Substitutions in an antibody Fv designed against Helicobacter acylphosphatase

The starting design was an antibody Fv, a pair of heavy and light variable domains, with no well-defined position on its target, an acylphosphatase from Helicobacter. All structures here were predicted by computer, and all outcomes were calculated from the modelled interface rather than measured.

Target sequence: MIKTLKIKVTGKVQGVGYRKFSKAKADALKITGWSKNLSDGSVEIYAQGDGVHLENFLSLLKTGPIKAQVEDVKFETIADQNFSHFEILE

Starting design: VH: EVQLVQSGAEVKKPGASVKVSCKASGYTFTIGDMHWVRQAPGQGLEWIGGIYPGNGYTIYRRKFQGRVTMTADTSTSTVYMELSSLRSEDTAVYYCARDTFSAFAYWGQGTLVTVSS VL: DVQVTQSPSSLSASVGDRVTITCRSSQSLNSILFRLDLSWYLHKPGKAPQLLIYEASKRASGVPDRFSGSGSGTDFTLTISSLQPEDFATYYCMQVYTDTATFGQGTKVEIK

The two are predicted to dock like this:
Amino acid sequence: MIKTLKIKVTGKVQGVGYRKFSKAKADALKITGWSKNLSDGSVEIYAQGDGVHLENFLSLLKTGPIKAQVEDVKFETIADQNFSHFEILE
Amino acid sequence: EVQLVQSGAEVKKPGASVKVSCKASGYTFTIGDMHWVRQAPGQGLEWIGGIYPGNGYTIYRRKFQGRVTMTADTSTSTVYMELSSLRSEDTAVYYCARDTFSAFAYWGQGTLVTVSS
Amino acid sequence: DVQVTQSPSSLSASVGDRVTITCRSSQSLNSILFRLDLSWYLHKPGKAPQLLIYEASKRASGVPDRFSGSGSGTDFTLTISSLQPEDFATYYCMQVYTDTATFGQGTKVEIK
């Protein structure tokens, strides 16, 4: 089943290649949506895909890229949206 | 404002096929899963399968694999479920239901399919 | 396939009673994503099922606050705090795990 998640990643997660990491993993898992840096220092991610792939994606997000220090990954299920690919928002 | 309107009752003989339609309105048809659920007389609810109309991907309960086909027509906002090789135990009310938050918040009115000799 | 067992299969109760129905999955869930993917439905003959609870504990729109849900993983509970005349019906849980949905066998709540 297709699910859509709104995700907030906190910690040392900006300026460490986190959004580029998230896109690489999303593309490999056929996940659509986007990732964006927020003004509070967190990364916001909208992720839509197969539930099994999304669970794997959440696990990868908890690790993050080598330079990141991930403190928390929070998510909630939201209504499906019209995404065609996963993109990095500036 | 979400409405799911199903086709009318059907009477079929064993070995035939039946095709039930579900016309959706009040939301973007290509966004979200549509599911089929049945209830035979004296029995509980039974999930049959689902379709994502946006890409046509389907998942069927293993029990129905090989006998069920679900399709979507985006031009008419309509989902179809076809069940083949009908048996008397396929006599049931068939519902379509729209998935939101991994739950079925909106249901069609039901379609009675009777399989009898 | 995952099996979902409701308990009890039926019960008799009076208006005003507190009613508790449980739902247990045969699959142990260590899933971050799926541990709360259980919903509850009310079903009366001749009508479509009605969603009561989604995501284990969230009430659907328009559902009275006497209905509540709890649980995670394998064990889930629906509680009706004060049974009303319109609550005599059959109740179903439904679990979503991976790409499939599974209904419990149902619990018929009858007037005593």
């Amino acid at each position: 089943m297709i699910k859509t998640l709104k995700i907030k990643v906190t910690g040392k997660v900006q300026g460490v290649g986190y959004r580029k990491f998230s896109k690489a993993k999303a593309d490999a898992l056929k996940i659509t949506g986007w990732s964006k840096n927020l003004s509070d220092g967190s990364v916001e991610i909208y992720a839509q895909g197969d539930g099994v792939h999304l669970e794997n994606f959440l696990s990868l997000l908890k690790t993050g890229p080598i330079k990141a220090q991930v403190e928390d990954v929070k998510f909630e299920t939201i209504a499906d949206q019209n995404f065609s690919h996963f993109e990095i928002l500036e | 404002e979400v409405q799911l309107v199903q086709s009318g009752a059907e009477v079929k003989k064993p070995g035939a096929s039946v095709k039930v339609s579900c016309k959706a309105s009040g939301y973007t048809f290509t966004i979200g899963d549509m599911h089929w659920v049945r209830q035979a007389p004296g029995q509980g609810l039974e999930w049959i399968g689902g379709i994502y109309p946006g890409n046509g991907y389907t998942i069927y309960r293993r029990k129905f694999q090989g006998r069920v086909t679900m399709t979507a027509d985006t031009s008419t906002s309509t989902v179809y479920m076809e069940l083949s090789s009908l048996r008397s135990e396929d006599t049931a009310v068939y519902y379509c239901a729209r998935d939101t938050f991994s739950a079925f918040a909106y249901w069609g009115q039901g379609t009675l399919v009777t399989v009898s000799s | 396939d995952v099996q979902v067992t409701q308990s009890p299969s039926s019960l008799s109760a009076s208006v005003g009673d507190r009613v508790t129905i449980t739902c247990r999955s045969s699959q142990s869930l260590n899933s971050i994503l799926f541990r709360l993917d259980l919903s509850w439905y009310l079903h009366k003959p001749g009508k479509a099922p009605q969603l009561l609870i989604y995501e284990a504990s969230k009430r659907a729109s328009g559902v009275p606050d006497r209905f509540s849900g709890s649980g995670s993983g394998t064990d889930f509970t629906l509680t009706i705090s004060s049974l009303q005349p319109e609550d005599f019906a059959t109740y179903y849980c439904m679990q979503v795990y991976t790409d499939t949905a599974t209904f419990g066998q149902g619990t018929k709540v009858e007037i005593k």

Binder residues carry the prefix H: for the heavy chain or L: for the light chain, and target residues have no prefix. Numbering runs sequentially along each chain and follows no antibody scheme. Each step was compared with the baseline, the highest-ranking design up to that point.

Step 1. H:I31R in CDR-H1 was combined with H:F101L in CDR-H3. Because the starting pose was uncertain, neither original residue had identifiable partners. The variant ranked lower and was also poorly placed. One substitution added a positive charge and the other removed an aromatic ring, but their effects could not be separated.

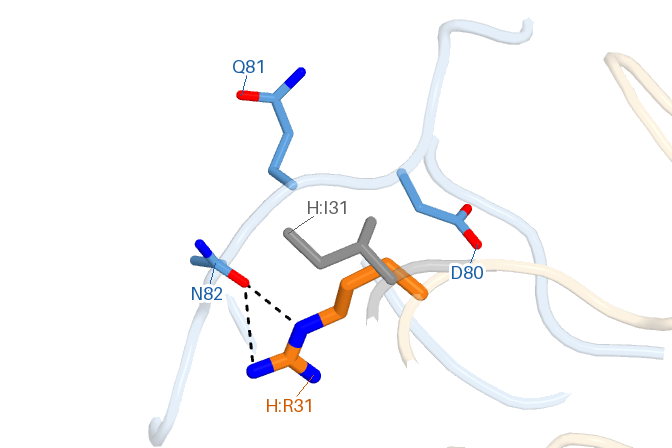
H:I31R is shown with the old side chain in gray, the new one in orange, and target residues D80, Q81 and N82 in blue. Throughout, dashed lines are the polar contacts of just the one model drawn; the description keeps to bonds found in a majority of the models.

Step 2. H:I31R was next paired with L:I32P in CDR-L1, replacing two isoleucines whose contacts were unknown. The pair was predicted to be damaging, and the pose stayed unresolved. Arginine was common to both steps so far, but proline restricts the backbone and removes an amide hydrogen, so either could have been responsible.

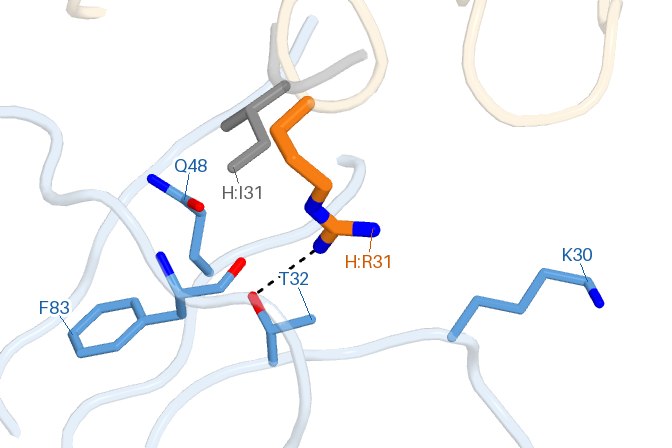
H:I31R appears with target K30, T32, Q48 and F83, with the old binder superimposed on the new pose.

Step 3. H:I31Q introduced a neutral amide, while H:F101Y added a hydroxyl to the CDR-H3 ring. Neither old side chain had an assignable contact. Together the substitutions were predicted to weaken binding. No reliable interface emerged to show why.

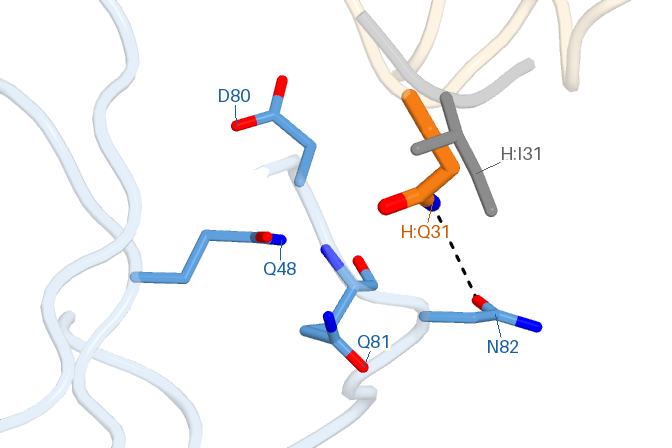
H:I31Q is drawn with target Q48, D80, Q81 and N82.

Step 4. L:A101Y exchanged a small CDR-L3 alanine, with no established partner, for a large aromatic residue. This design ranked below the baseline. The ring may have been hard to accommodate, although the pose was too uncertain to confirm this.

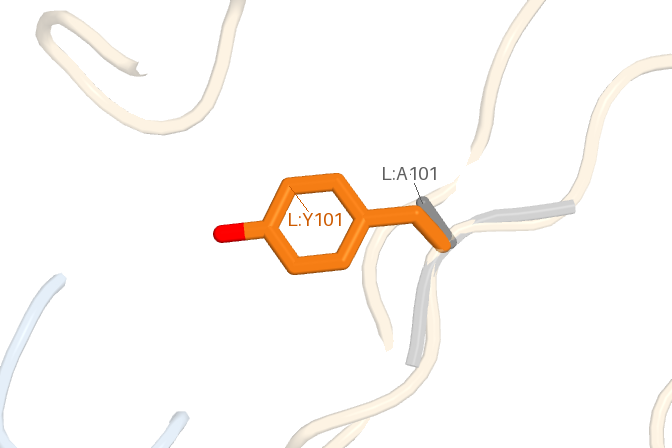
L:A101Y is shown with the old binder laid onto the new pose and no target residue near enough to draw.

Step 5. L:L33Y replaced a CDR-L1 leucine, also without known contacts, with a longer and more polar side chain. The substitution was predicted to be damaging. The Fv again lacked a settled position, so contacts offered no explanation, and the starting design remained the baseline.

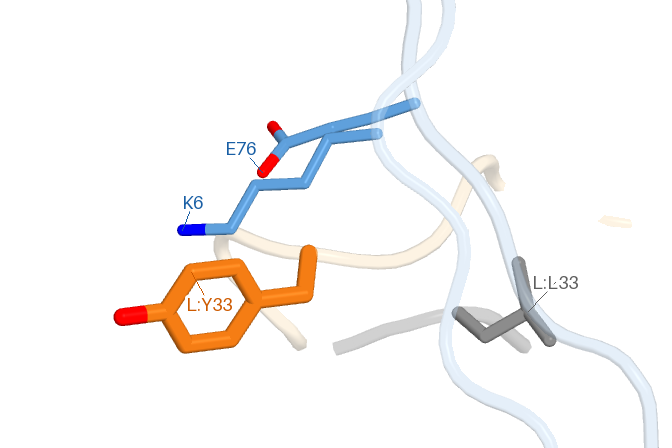
L:L33Y appears with target K6 and E76, with the old binder superimposed on the new pose.

Step 6. H:D33H replaced a CDR-H1 aspartate whose partners could not be assigned. It was predicted to be advantageous, and the Fv now took a defined pose. The histidine lay against M1 and I2 at the start of the target's first strand and formed a hydrogen bond to the backbone of I2. An imidazole ring offers both a flat packing surface and hydrogen-bonding nitrogens, which probably suited this largely nonpolar spot better than a carboxylate that is costly to bury. The substitution was carried forward.

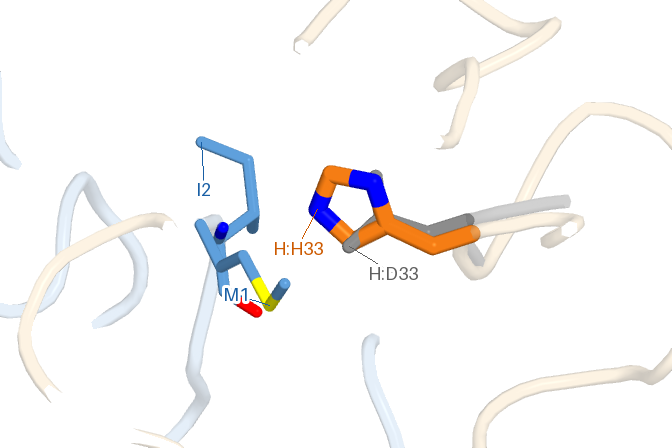
H:D33H is shown beside target M1 and I2.

Step 7. H:G32I altered the neighbouring glycine, which only grazed D80 in a target loop. The variant ranked far below the new baseline, and the defined pose was lost. Glycine fits tight spaces and allows backbone angles that a branched residue disfavors, so isoleucine may have crowded the interface or distorted the loop carrying H:H33.

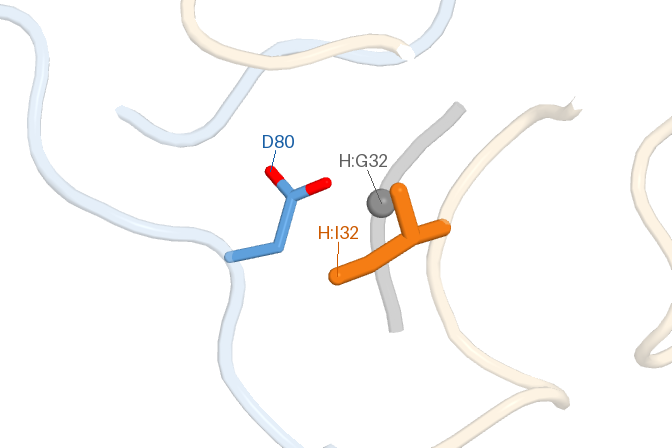
H:G32I is drawn with target D80.

Step 8. L:A101G removed the methyl group of an alanine that made marginal contact with M1. The substitution was predicted to be tolerated, ranking about level with the baseline. Glycine had no persistent target contact. Elsewhere, L:I32 gained packing against E55 and H:I31 lost it against Q81. The methyl group apparently contributed little, and the baseline kept its alanine.

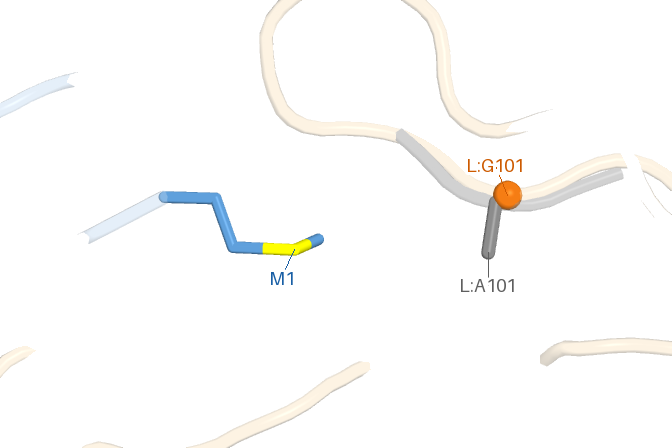
L:A101G is shown with target M1.

Step 9. L:I32Y replaced an isoleucine that rested on F75 in a target strand and hydrogen-bonded through its backbone to E55 in a helix. The prediction was for weaker binding. Tyrosine preserved both interactions and also reached K62, so the contacts did not explain the decline. An aliphatic side chain may simply have fitted better between helix and strand.

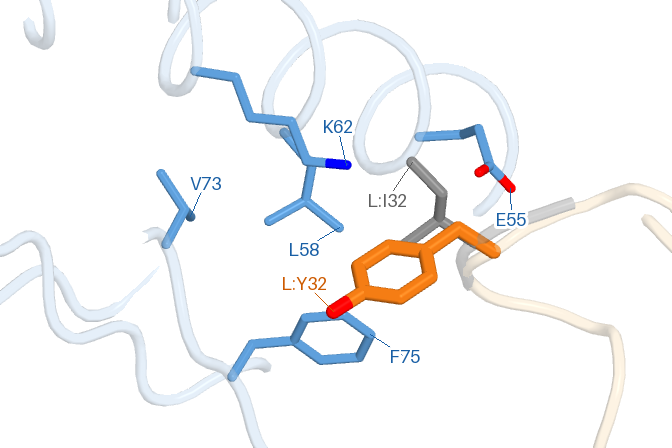
L:I32Y appears among target E55, L58, K62, V73 and F75.

Step 10. H:I31W enlarged an isoleucine that lay along the target loop at D80, Q81 and N82. This was predicted to be severely damaging, and the Fv could no longer be placed reliably. The rigid indole was probably too bulky for the space that isoleucine occupied.

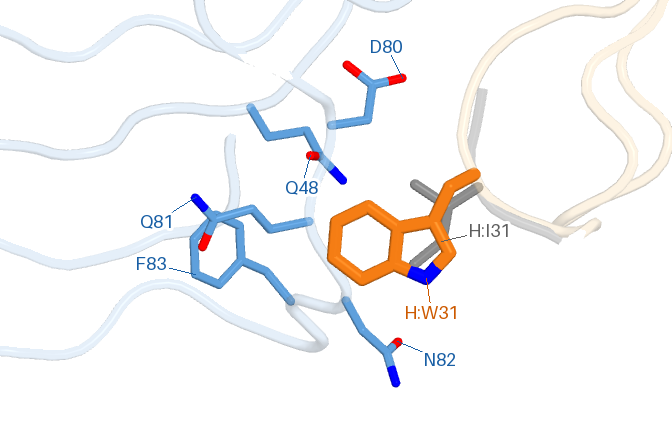
H:I31W is shown with target Q48, D80, Q81, N82 and F83, with the variant laid onto the earlier design's pose.

Step 11. L:S31D changed a CDR-L1 serine that formed a hydrogen bond with target E55. The variant ranked lower and had no dependable pose. A serine hydroxyl can donate a hydrogen bond to glutamate, whereas a charged aspartate side chain cannot, and repulsion between the two carboxylates was a likely further cost.

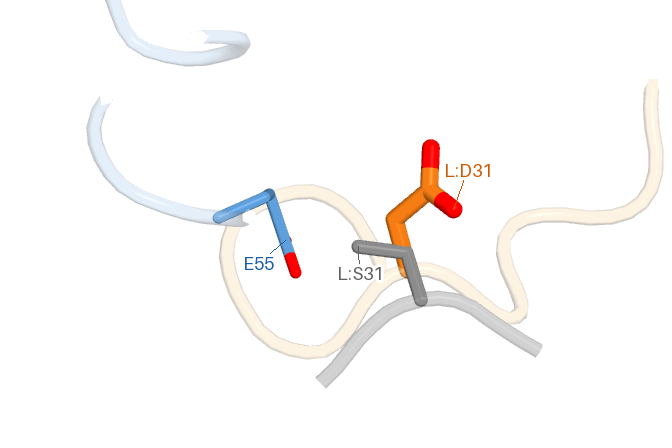
L:S31D is drawn with target E55.

Step 12. H:F101Y was combined with L:D37L in CDR-L1. The phenylalanine had packed against T77 and I78, and the aspartate had formed a salt bridge with K3. The pair was predicted to strengthen binding greatly, and both substitutions entered the baseline. Tyrosine kept the packing and added a backbone hydrogen bond to T77, while leucine lay against K3. Nearby, L:L33 and L:F34 lost contact with K3, and L:I32 gained packing against E55, L58 and S59. Lysine has a long hydrocarbon stem, so nonpolar contact may have replaced the salt bridge while letting CDR-L1 settle against the helix. Neither substitution was tested alone, however, and H:F101Y had been part of a lower-ranking pair on the earlier baseline in step 3, so the gain could be assigned only to the combination.

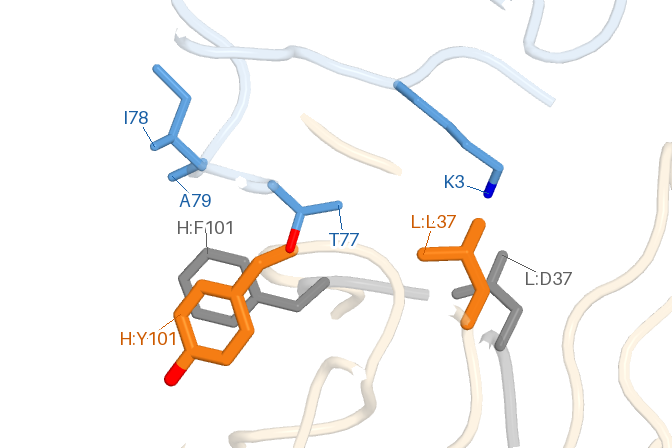
H:F101Y and L:D37L are shown with target K3, T77, I78 and A79.

Step 13. H:I31T put a smaller, more polar branched residue in place of the isoleucine spanning D80, Q81 and N82. The design ranked lower. Threonine touched only D80, and a new backbone hydrogen bond from H:G32 to D80 evidently did not compensate. Taken with the tryptophan result, this suggested a preference for a medium-sized nonpolar residue, consistent also with the arginine and glutamine pairs.

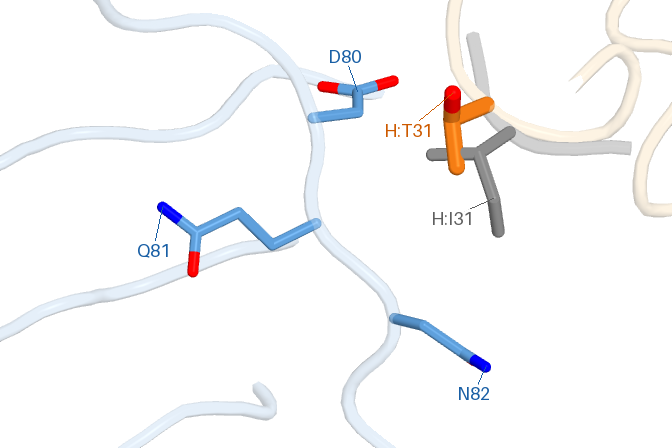
H:I31T appears with target D80, Q81 and N82.

Step 14. H:S102G in CDR-H3 and L:S31H in CDR-L1 replaced serines that hydrogen-bonded to K3 and E55, respectively. The combination was predicted to weaken binding. Glycine made no lasting target contact, whereas histidine kept a hydrogen bond to E55 and also packed against it. The heavy chain gained hydrogen bonds from H:Y52 and the H:T30 backbone to N82, and from H:Y57 to the M1 backbone. Meanwhile, H:I31 lost its packing against Q81 and N82, as did H:I59 against M1. Losing the K3 bond and this packing may have outweighed the gains, but neither substitution could be blamed individually.

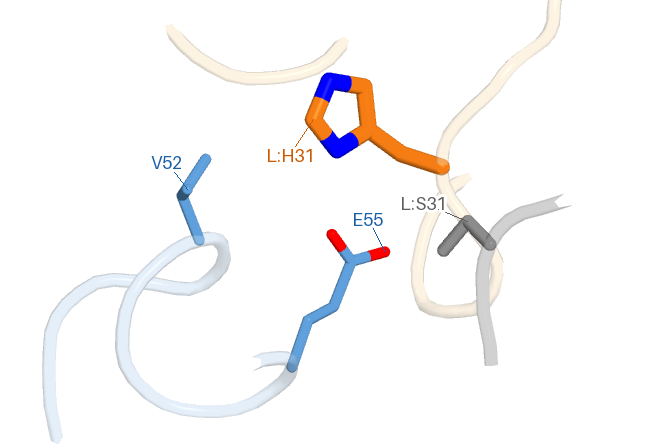
L:S31H is drawn with target V52 and E55.

Step 15. L:T100G removed the side chain of a CDR-L3 threonine that only brushed M1. The variant ranked far lower. Glycine still touched M1 lightly, and the larger changes lay elsewhere. H:W47 lost its packing against M1, and H:Y101 lost both its packing and its backbone hydrogen bond with T77. New contacts formed between H:Y52 and D80, and between H:Y57 and both M1 and I2. Threonine may have braced CDR-L3 against the heavy chain, so that a flexible glycine disturbed contacts well beyond its own position.

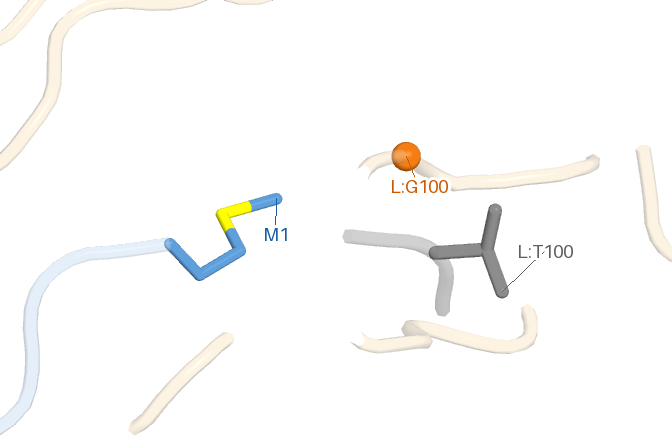
L:T100G is shown with target M1.

The best design overall was that of step 12, carrying H:D33H, H:F101Y and L:D37L. It ranked far above the starting design, and its interface was predicted with confidence.

Final design: VH: EVQLVQSGAEVKKPGASVKVSCKASGYTFTIGHMHWVRQAPGQGLEWIGGIYPGNGYTIYRRKFQGRVTMTADTSTSTVYMELSSLRSEDTAVYYCARDTYSAFAYWGQGTLVTVSS VL: DVQVTQSPSSLSASVGDRVTITCRSSQSLNSILFRLLLSWYLHKPGKAPQLLIYEASKRASGVPDRFSGSGSGTDFTLTISSLQPEDFATYYCMQVYTDTATFGQGTKVEIK

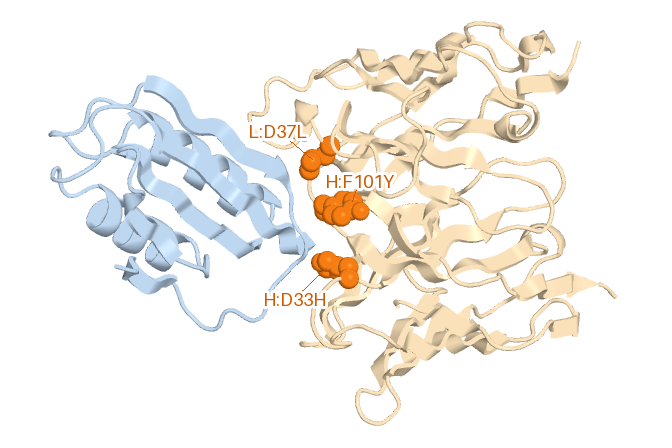
The whole final complex is shown with the target in pale blue, the binder in pale orange, and the side chains that differ from the start as orange spheres.

Overall, the predictions favored a binder that enclosed the start of the target's first strand. Histidine at H:33 supplied packing and a hydrogen bond to the I2 backbone, and H:H35, H:W47 and H:I59 joined it around M1. K3 was met by a hydrogen-bonding serine at H:102 and a nonpolar leucine at L:37, the latter favored together with tyrosine at H:101 against T77 and I78. Along that same stretch of the target, L:K58 formed a salt bridge with E76 and L:E55 hydrogen-bonded to T77, although neither was varied.

On the flanks, the predictions favored medium-sized aliphatic side chains: isoleucine at H:31 for the loop from D80 to N82, isoleucine at L:32 for the helix and F75, and leucine at L:33 for L5 and F75. Target E55 was best served by a small hydrogen-bond donor at L:31 and the adjacent CDR-L1 backbone. The changes to avoid were large aromatic residues at H:31 or L:32, a smaller polar residue at H:31, and a negative charge at L:31. The predictions also strongly favored keeping glycine at H:32 and threonine at L:100, which scarcely touched the target but probably helped position the residues that did.